A tryptophan on one of the target's helices is the landmark of this site, its broad indole ring offering a binder something flat and greasy to lean against. The target was a Rap1a immunity protein domain-containing protein from Afipia sp. Root123D2, possibly just one domain of it, and the binder was a 68-residue helical minibinder. Every structure and binding effect that follows was computed, and nothing was measured.

Here is the target sequence: MPFIHREMVMNFKTTLSAALFVVFTTPAFAGFFDGNELHKKCSPDFREFALGYMAGITDKSIIDHSAFYAAWQATVDTNATTEARNKLQRNMSRASLAMGKFCMPDSVRLSQVLDVFCKYVSNNPESRHLNGAELFSKAMRAAWPCPVIE

And here is the starting binder: GAKETLNKYADDIPDPDMRAEVKQLISDLLEQAKGDPKLFEILTNILILVVAYQSGHPVEEIAAAVAS

Computed backbone of the complex, before any changes:
Amino acid sequence: MPFIHREMVMNFKTTLSAALFVVFTTPAFAGFFDGNELHKKCSPDFREFALGYMAGITDKSIIDHSAFYAAWQATVDTNATTEARNKLQRNMSRASLAMGKFCMPDSVRLSQVLDVFCKYVSNNPESRHLNGAELFSKAMRAAWPCPVIE
Amino acid sequence: GAKETLNKYADDIPDPDMRAEVKQLISDLLEQAKGDPKLFEILTNILILVVAYQSGHPVEEIAAAVAS
């Protein structure tokens, strides 16, 4: 591009920095439901809605944890020593826990997931202002914590 | 560098126990990747995800700050 406006060329760094700042400061969408709304859905009148919500967020959470693990596994050097691989695996476990991983037993059914979530929201009214995904993560981790790998 | 930038964002993690764990994780992962540029890049990206999740900062904001 010809330098028709020299000040415009010299301001690209400033303009790019300002555009990056604006992009990074825009609020993220917080979700459709908070704990107050989901608490209402725990009544029998809204059971089908609540089961659908739990199924969707549970499936998404499980897929996200699998994707995180798979991305980590793709980086493992098969030629690394056993000690280095074990250390990386231990640190991957720590990173997964920091990403909100929970350890739900295979035998847990959807109705039990709903019961656990609704009990958590009922017992923790001080947290109902939080979005539904955050409350779900807290409820699942409280019910089914993962073992710490040494 | 990357460690200092990640720690700056980790300071915004509300839960003090998780804040301390994430800061230790930053130190441990980057030390494990010392001398291995490919592993360093990968573990830095993983740490950006962890810090974004826990601090509430957008992934792109932290990534841009780490790259600068």

That tryptophan was W72. In the starting model, the binder's third helix laid I42, L43, I46, L49, V50 and Y53 along a largely nonpolar strip of the target that included F68, W72, L88 and M99. From the second helix, binder E21 and D28 formed salt bridges with target R94, and Q32 hydrogen bonded to target N91. Each variant was built on the running best and compared with it, beginning with this design.

We begin with I46L and L49A, a pair predicted to be neutral. Both sat on the binder's third helix. Leucine at 46 rested against target F68 and W72 just as isoleucine had, while alanine at 49 all but lost the contact with target M99. That contact seemed dispensable in this setting, and the starting design stayed in place.

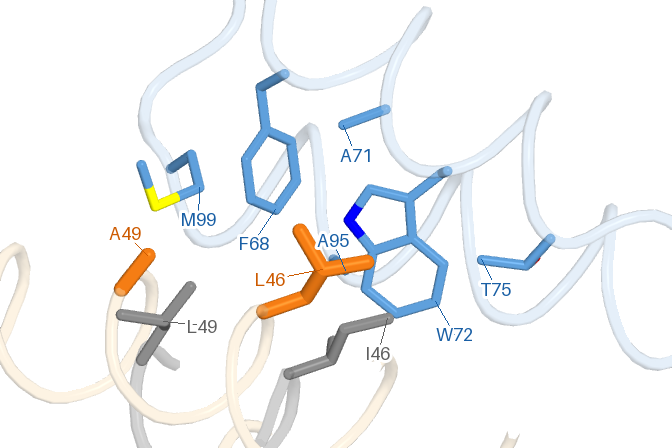
Binder mutations I46L and L49A near target F68, W72 and M99, with old side chains in gray, new ones in orange and target residues in blue. These views use one predicted model apiece and draw its polar contacts as dashes; the discussion ignores those that don't recur across predictions.

V22F, on the second helix, ranked far lower. The valine had only grazed target A98, and with phenylalanine there the binder could no longer be placed with confidence. Perhaps the ring had no room, either at the interface or within the binder itself, but an uncertain model could not settle that.

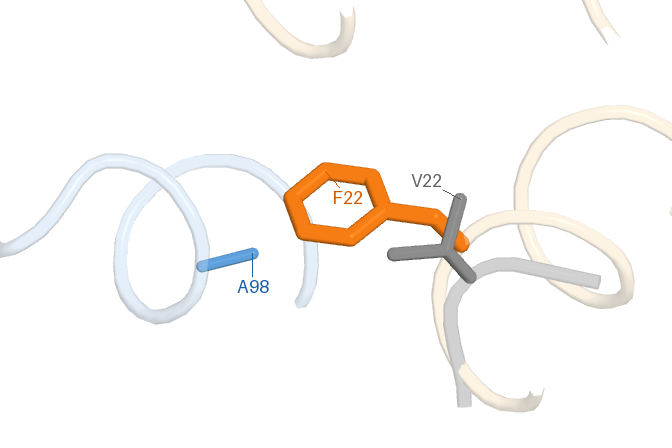
The V22F mutation, shown with target A98.

L43V made no real difference in silico. The leucine had lain against target W72 and L88, whereas the shorter valine kept no consistent contact. Elsewhere, binder L25 picked up target N91. Position 43 evidently could give up its hydrophobic contacts at little predicted cost.

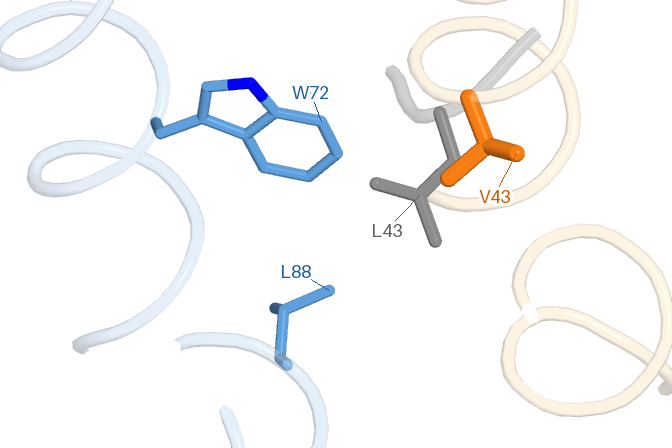
Binder position 43 in L43V, alongside target W72 and L88.

The combination of L29P and L49M was predicted to be strongly deleterious. Proline at 29 still touched target W72 and N91, and methionine at 49 traded target M99 for F68. Binder L25 and V50 gained some packing, but Q32 lost its hydrogen bond to target N91. A proline inside a helix lacks the amide hydrogen that the helix needs, which made it the natural suspect, although the two mutations were not separated.

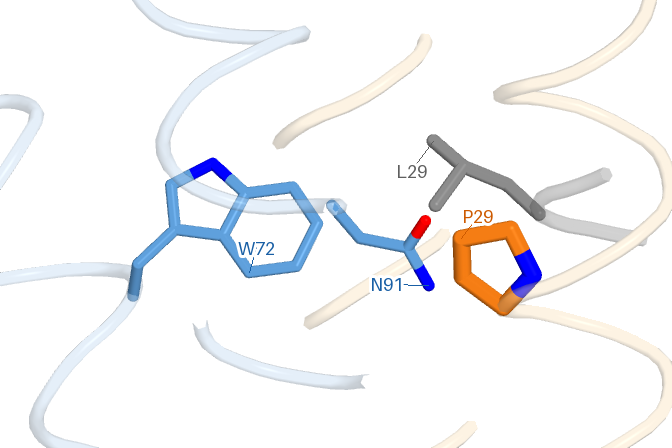
The L29P mutation next to target W72 and N91.

With Q54Y, the design underperformed by a wide margin in silico. The glutamine, late in the third helix, had hydrogen bonded to the backbone of target A98. The tyrosine variant gave no trustworthy binding geometry. A rigid ring may have been a poor substitute for a flexible amide so close to the target's main chain.

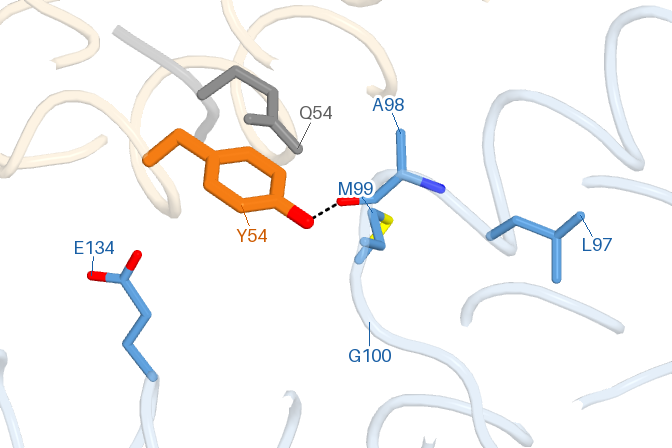
Q54Y, with target L97, A98, M99, G100 and E134.

Q24M together with A64S left the ranking essentially unchanged. Position 24, on the second helix, merely brushed target R94 as either glutamine or methionine. Position 64, on the fourth, had no regular partner as alanine or serine. Both lay at or beyond the edge of the interface, which probably explained the indifference.

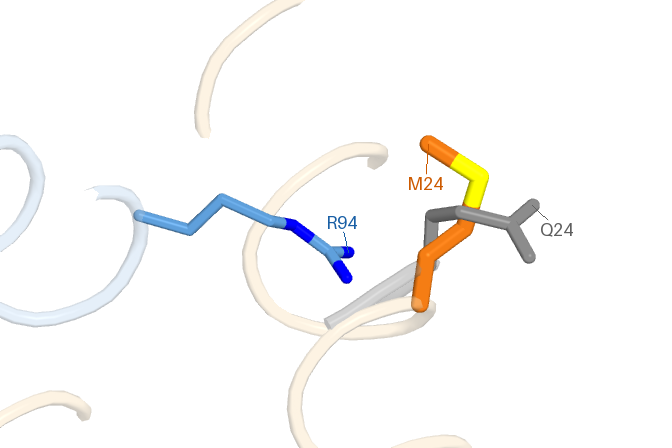
The Q24M mutation beside target R94.

V50T was also predicted to be neutral. Threonine has nearly the shape of valine, with a hydroxyl replacing a methyl, and it kept the contact with target M99 while adding A98. Binder L29 and L43 also reached target M92. The added contacts brought no advantage, so the starting design remained the running best.

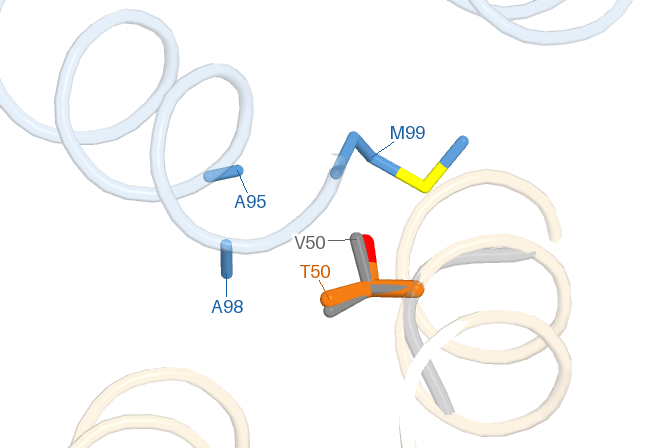
V50T near target A95, A98 and M99, with the old binder laid onto the new pose.

E21I and L25F, made together on the second helix, ranked much lower. Binder E21 had formed a salt bridge with target R94, and L25 had nestled against R94 and A95. After the change, no reliable placement emerged. Losing the charge, adding the bulk, or both could have been responsible.

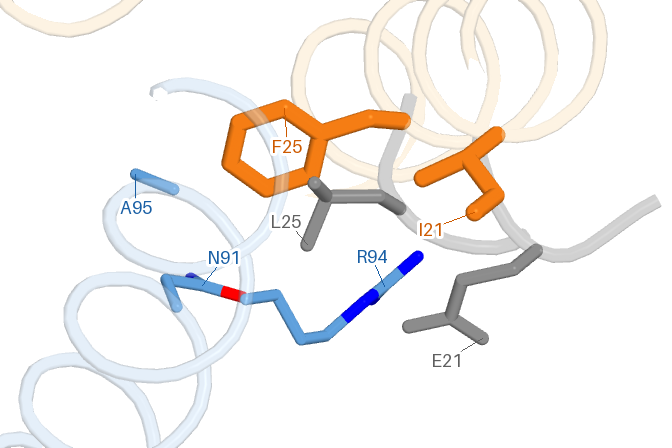
L25F and E21I, shown with target N91, R94 and A95.

Q54T ranked about level with the running best. Threonine gave up the hydrogen bond to the backbone of target A98 but stayed in contact with that residue, and neighboring binder Y53 gained a hydrogen bond to the backbone of target M99. The glutamine's own bond was therefore not essential in the model, at least with a small polar replacement.

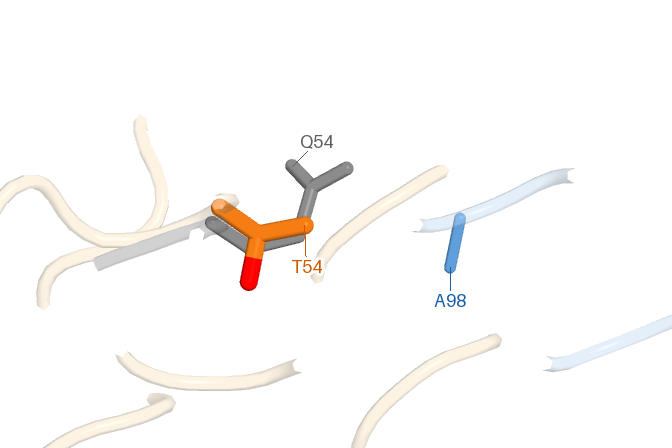
The Q54T mutation beside target A98.

For Q32F, the prediction was again neutral. This second-helix glutamine had hydrogen bonded to target N91 and to the backbone of A84, while lying against K87 and L88. Phenylalanine retained only the packing. Its larger nonpolar face may have made up for the lost bonds, or those bonds may have been worth little.

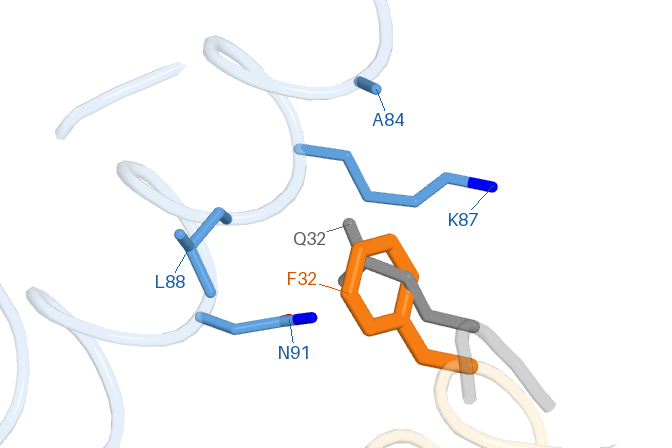
Q32F among target A84, K87, L88 and N91.

Q54M was predicted to be highly deleterious. Methionine could not reproduce the hydrogen bond to the backbone of target A98 and hardly reached that residue. Since methionine is about the size of glutamine, bulk alone did not explain the results here. Taking threonine and tyrosine into account, the position seemed to prefer a polar side chain of modest size.

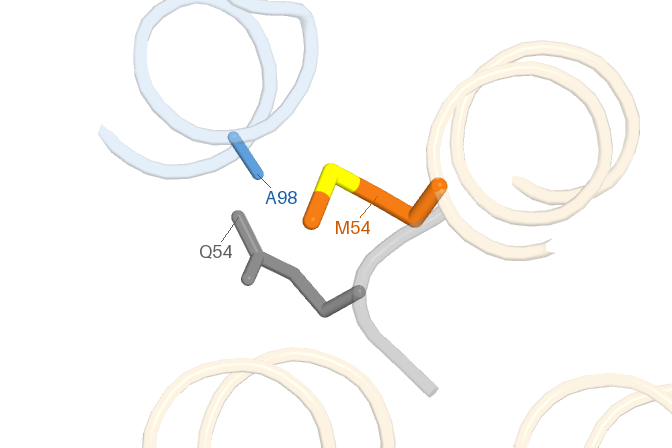
Binder position 54 in Q54M, with target A98.

L43E outperformed the running best in silico. The glutamate kept the leucine's contact with target L88 but let go of W72, and the binder shifted on the target. Binder P14 now met target E134, and D15 met L130 and K138, while the salt bridge between binder E21 and target R94 disappeared. Valine had also lost W72 without any benefit, so the gain plausibly came from the new placement that a charged side chain encouraged. L43E was carried forward.

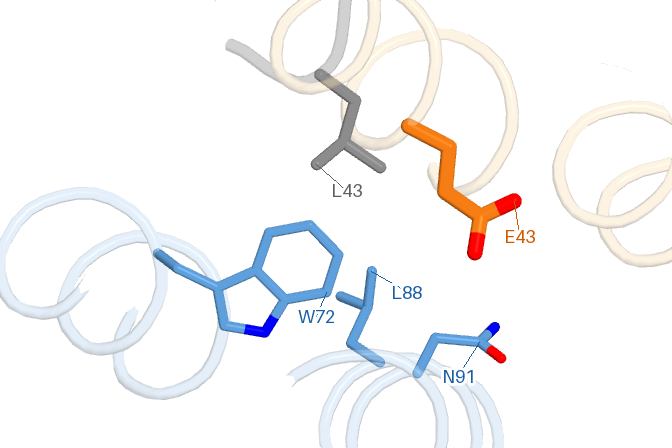
The L43E mutation with target W72, L88 and N91.

On this new background, L29F neither raised nor lowered the ranking appreciably. In the shifted arrangement, binder L29 touched only target N91, and phenylalanine extended that to W72 and A95. There appeared to be room for a ring, but filling it earned nothing, and the leucine stayed.

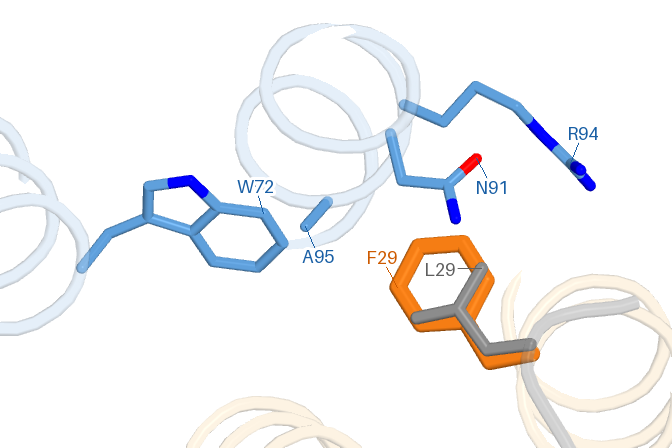
L29F near target W72, N91, R94 and A95.

I46M was predicted to be beneficial. Isoleucine, in the middle of the third helix, had been resting on target W72 and T75. Methionine left T75, held on to W72 and reached F68, M92 and A95. The binder shifted again, bringing its I42 against W72 as well. A long, unbranched, flexible side chain probably fitted this hydrophobic hollow better than a branched one, consistent with the lack of gain from the earlier leucine-containing pair. The running best now carried L43E and I46M.

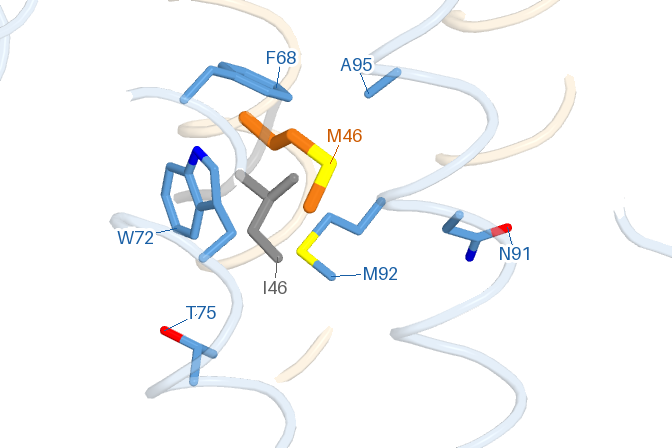
I46M surrounded by target F68, W72, T75, N91, M92 and A95.

M18R came out neutral in silico. Methionine, early in the second helix, had leaned on target A98. Arginine instead hydrogen bonded to target S137, but brought its positive charge close to target R141. Binder E21 took up contact with A98, and I42 with L88. The new bonding and the repulsion may have roughly cancelled, and this variant was not kept.

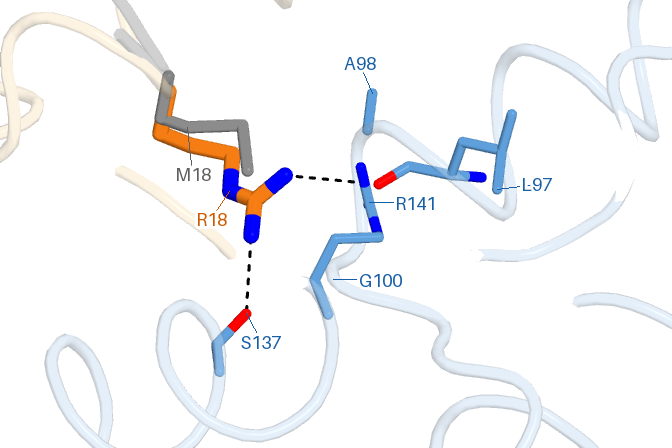
The M18R mutation with target L97, A98, G100, S137 and R141.

E21K combined with E43L, which restored the original leucine, underperformed badly in silico. In the running best, binder E21 had paired with target R141, and E43 had hydrogen bonded to target N91. The lysine only skimmed target R94, and the leucine found no stable partner. The binder moved, gaining contacts with target A71, M99 and G100 but losing those that its P14 and D15 had made with E134, L130 and K138. Reversing a charge beside arginines and undoing an earlier gain were both plausible causes.

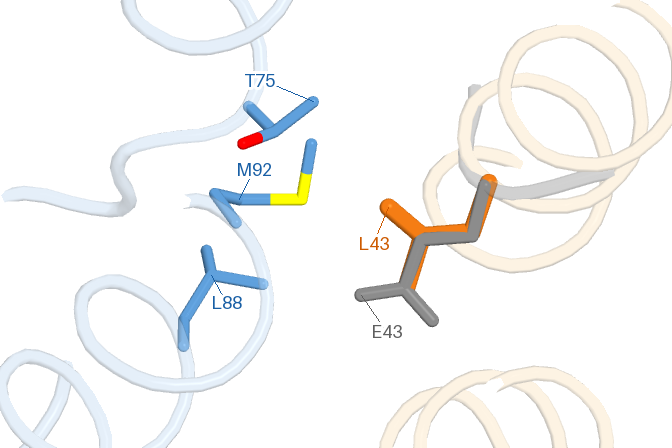
E43L near target T75, L88 and M92, with the old binder laid onto the new pose.

D17Y ranked far below the running best. The aspartate, near the start of the second helix, had formed a salt bridge with target K138, while tyrosine made no lasting contact. The binder shifted, and its P14 and D15 again lost their partners. This suggested that the negative charge helped hold that whole end of the binder against the target.

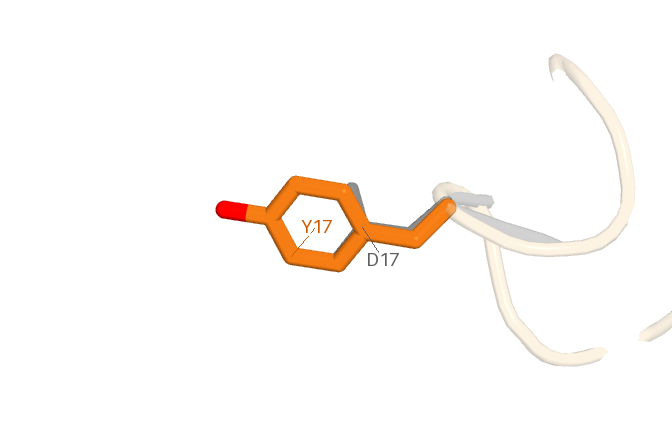
The D17Y mutation, with the old binder laid onto the new pose and no target residue close enough to be drawn.

M18R paired with L49E ranked higher. Arginine at 18 again exchanged target A98 for a hydrogen bond to S137, close to the like charge of R141. Glutamate at 49 preserved the contacts that leucine had by then made with target F68 and W72, and added a hydrogen bond to W72 and a salt bridge with target R6. The binder shifted, with its E21 meeting target A98, its I42 meeting L88, and its Q32 forming a backbone hydrogen bond to K87. Because M18R alone had been neutral on the same background, the gain pointed to L49E, by itself or in concert with the arginine. Both mutations were kept.

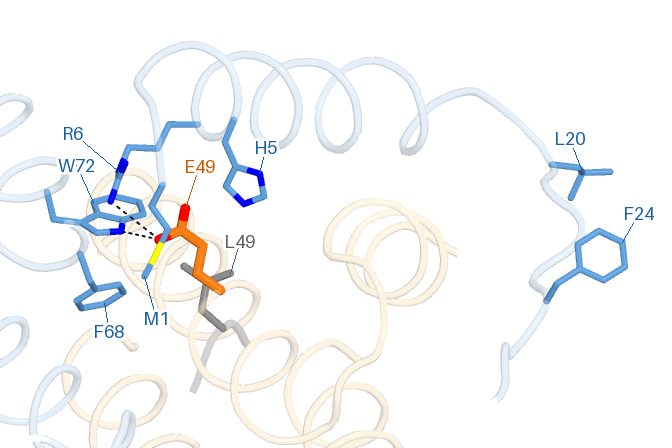
L49E with nearby target residues including R6, F68 and W72.

That variant was the best overall. With M18R, L43E, I46M and L49E, it ranked far higher than the starting design, and its interface was predicted with confidence.

Its sequence was: GAKETLNKYADDIPDPDRRAEVKQLISDLLEQAKGDPKLFEIETNMLIEVVAYQSGHPVEEIAAAVAS

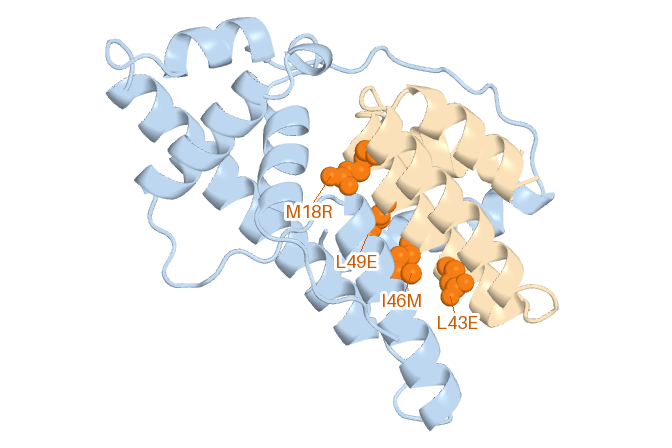
The whole final complex, with the target in pale blue, the binder in pale orange and the side chains that differ from the start as orange spheres.

So what did this target want from a binder? At the center, the predictions favored a flexible hydrophobic side chain, methionine at binder position 46, reaching among target F68, W72, M92 and A95. Binder L25 and V50 supplied supporting packing around target A95. On either side of the methionine, the predictions favored glutamates: one at 43 to hydrogen bond with target N91, and one at 49 to lie against the aromatic rings while bonding to W72 and R6.

Along the second helix and the loop before it, the modelled interface matched acids to bases, with binder D15 and D17 facing target K138, E21 facing R141, and D28 facing R94. Of these, D17 had the most direct support. Position 54 did best with a modestly sized polar residue, glutamine or threonine, near the backbone of target A98.

The predictions argued against phenylalanine at binder position 22, tyrosine at 17, and tyrosine or methionine at 54. They also cautioned against proline at 29, phenylalanine at 25 and removing the acid at 21, although those changes appeared only in pairs. Aromatic rings at 29 or 32 were tolerated but added nothing. The predicted gains came from a better fit at the hydrophobic center and from well-placed negative charge around it.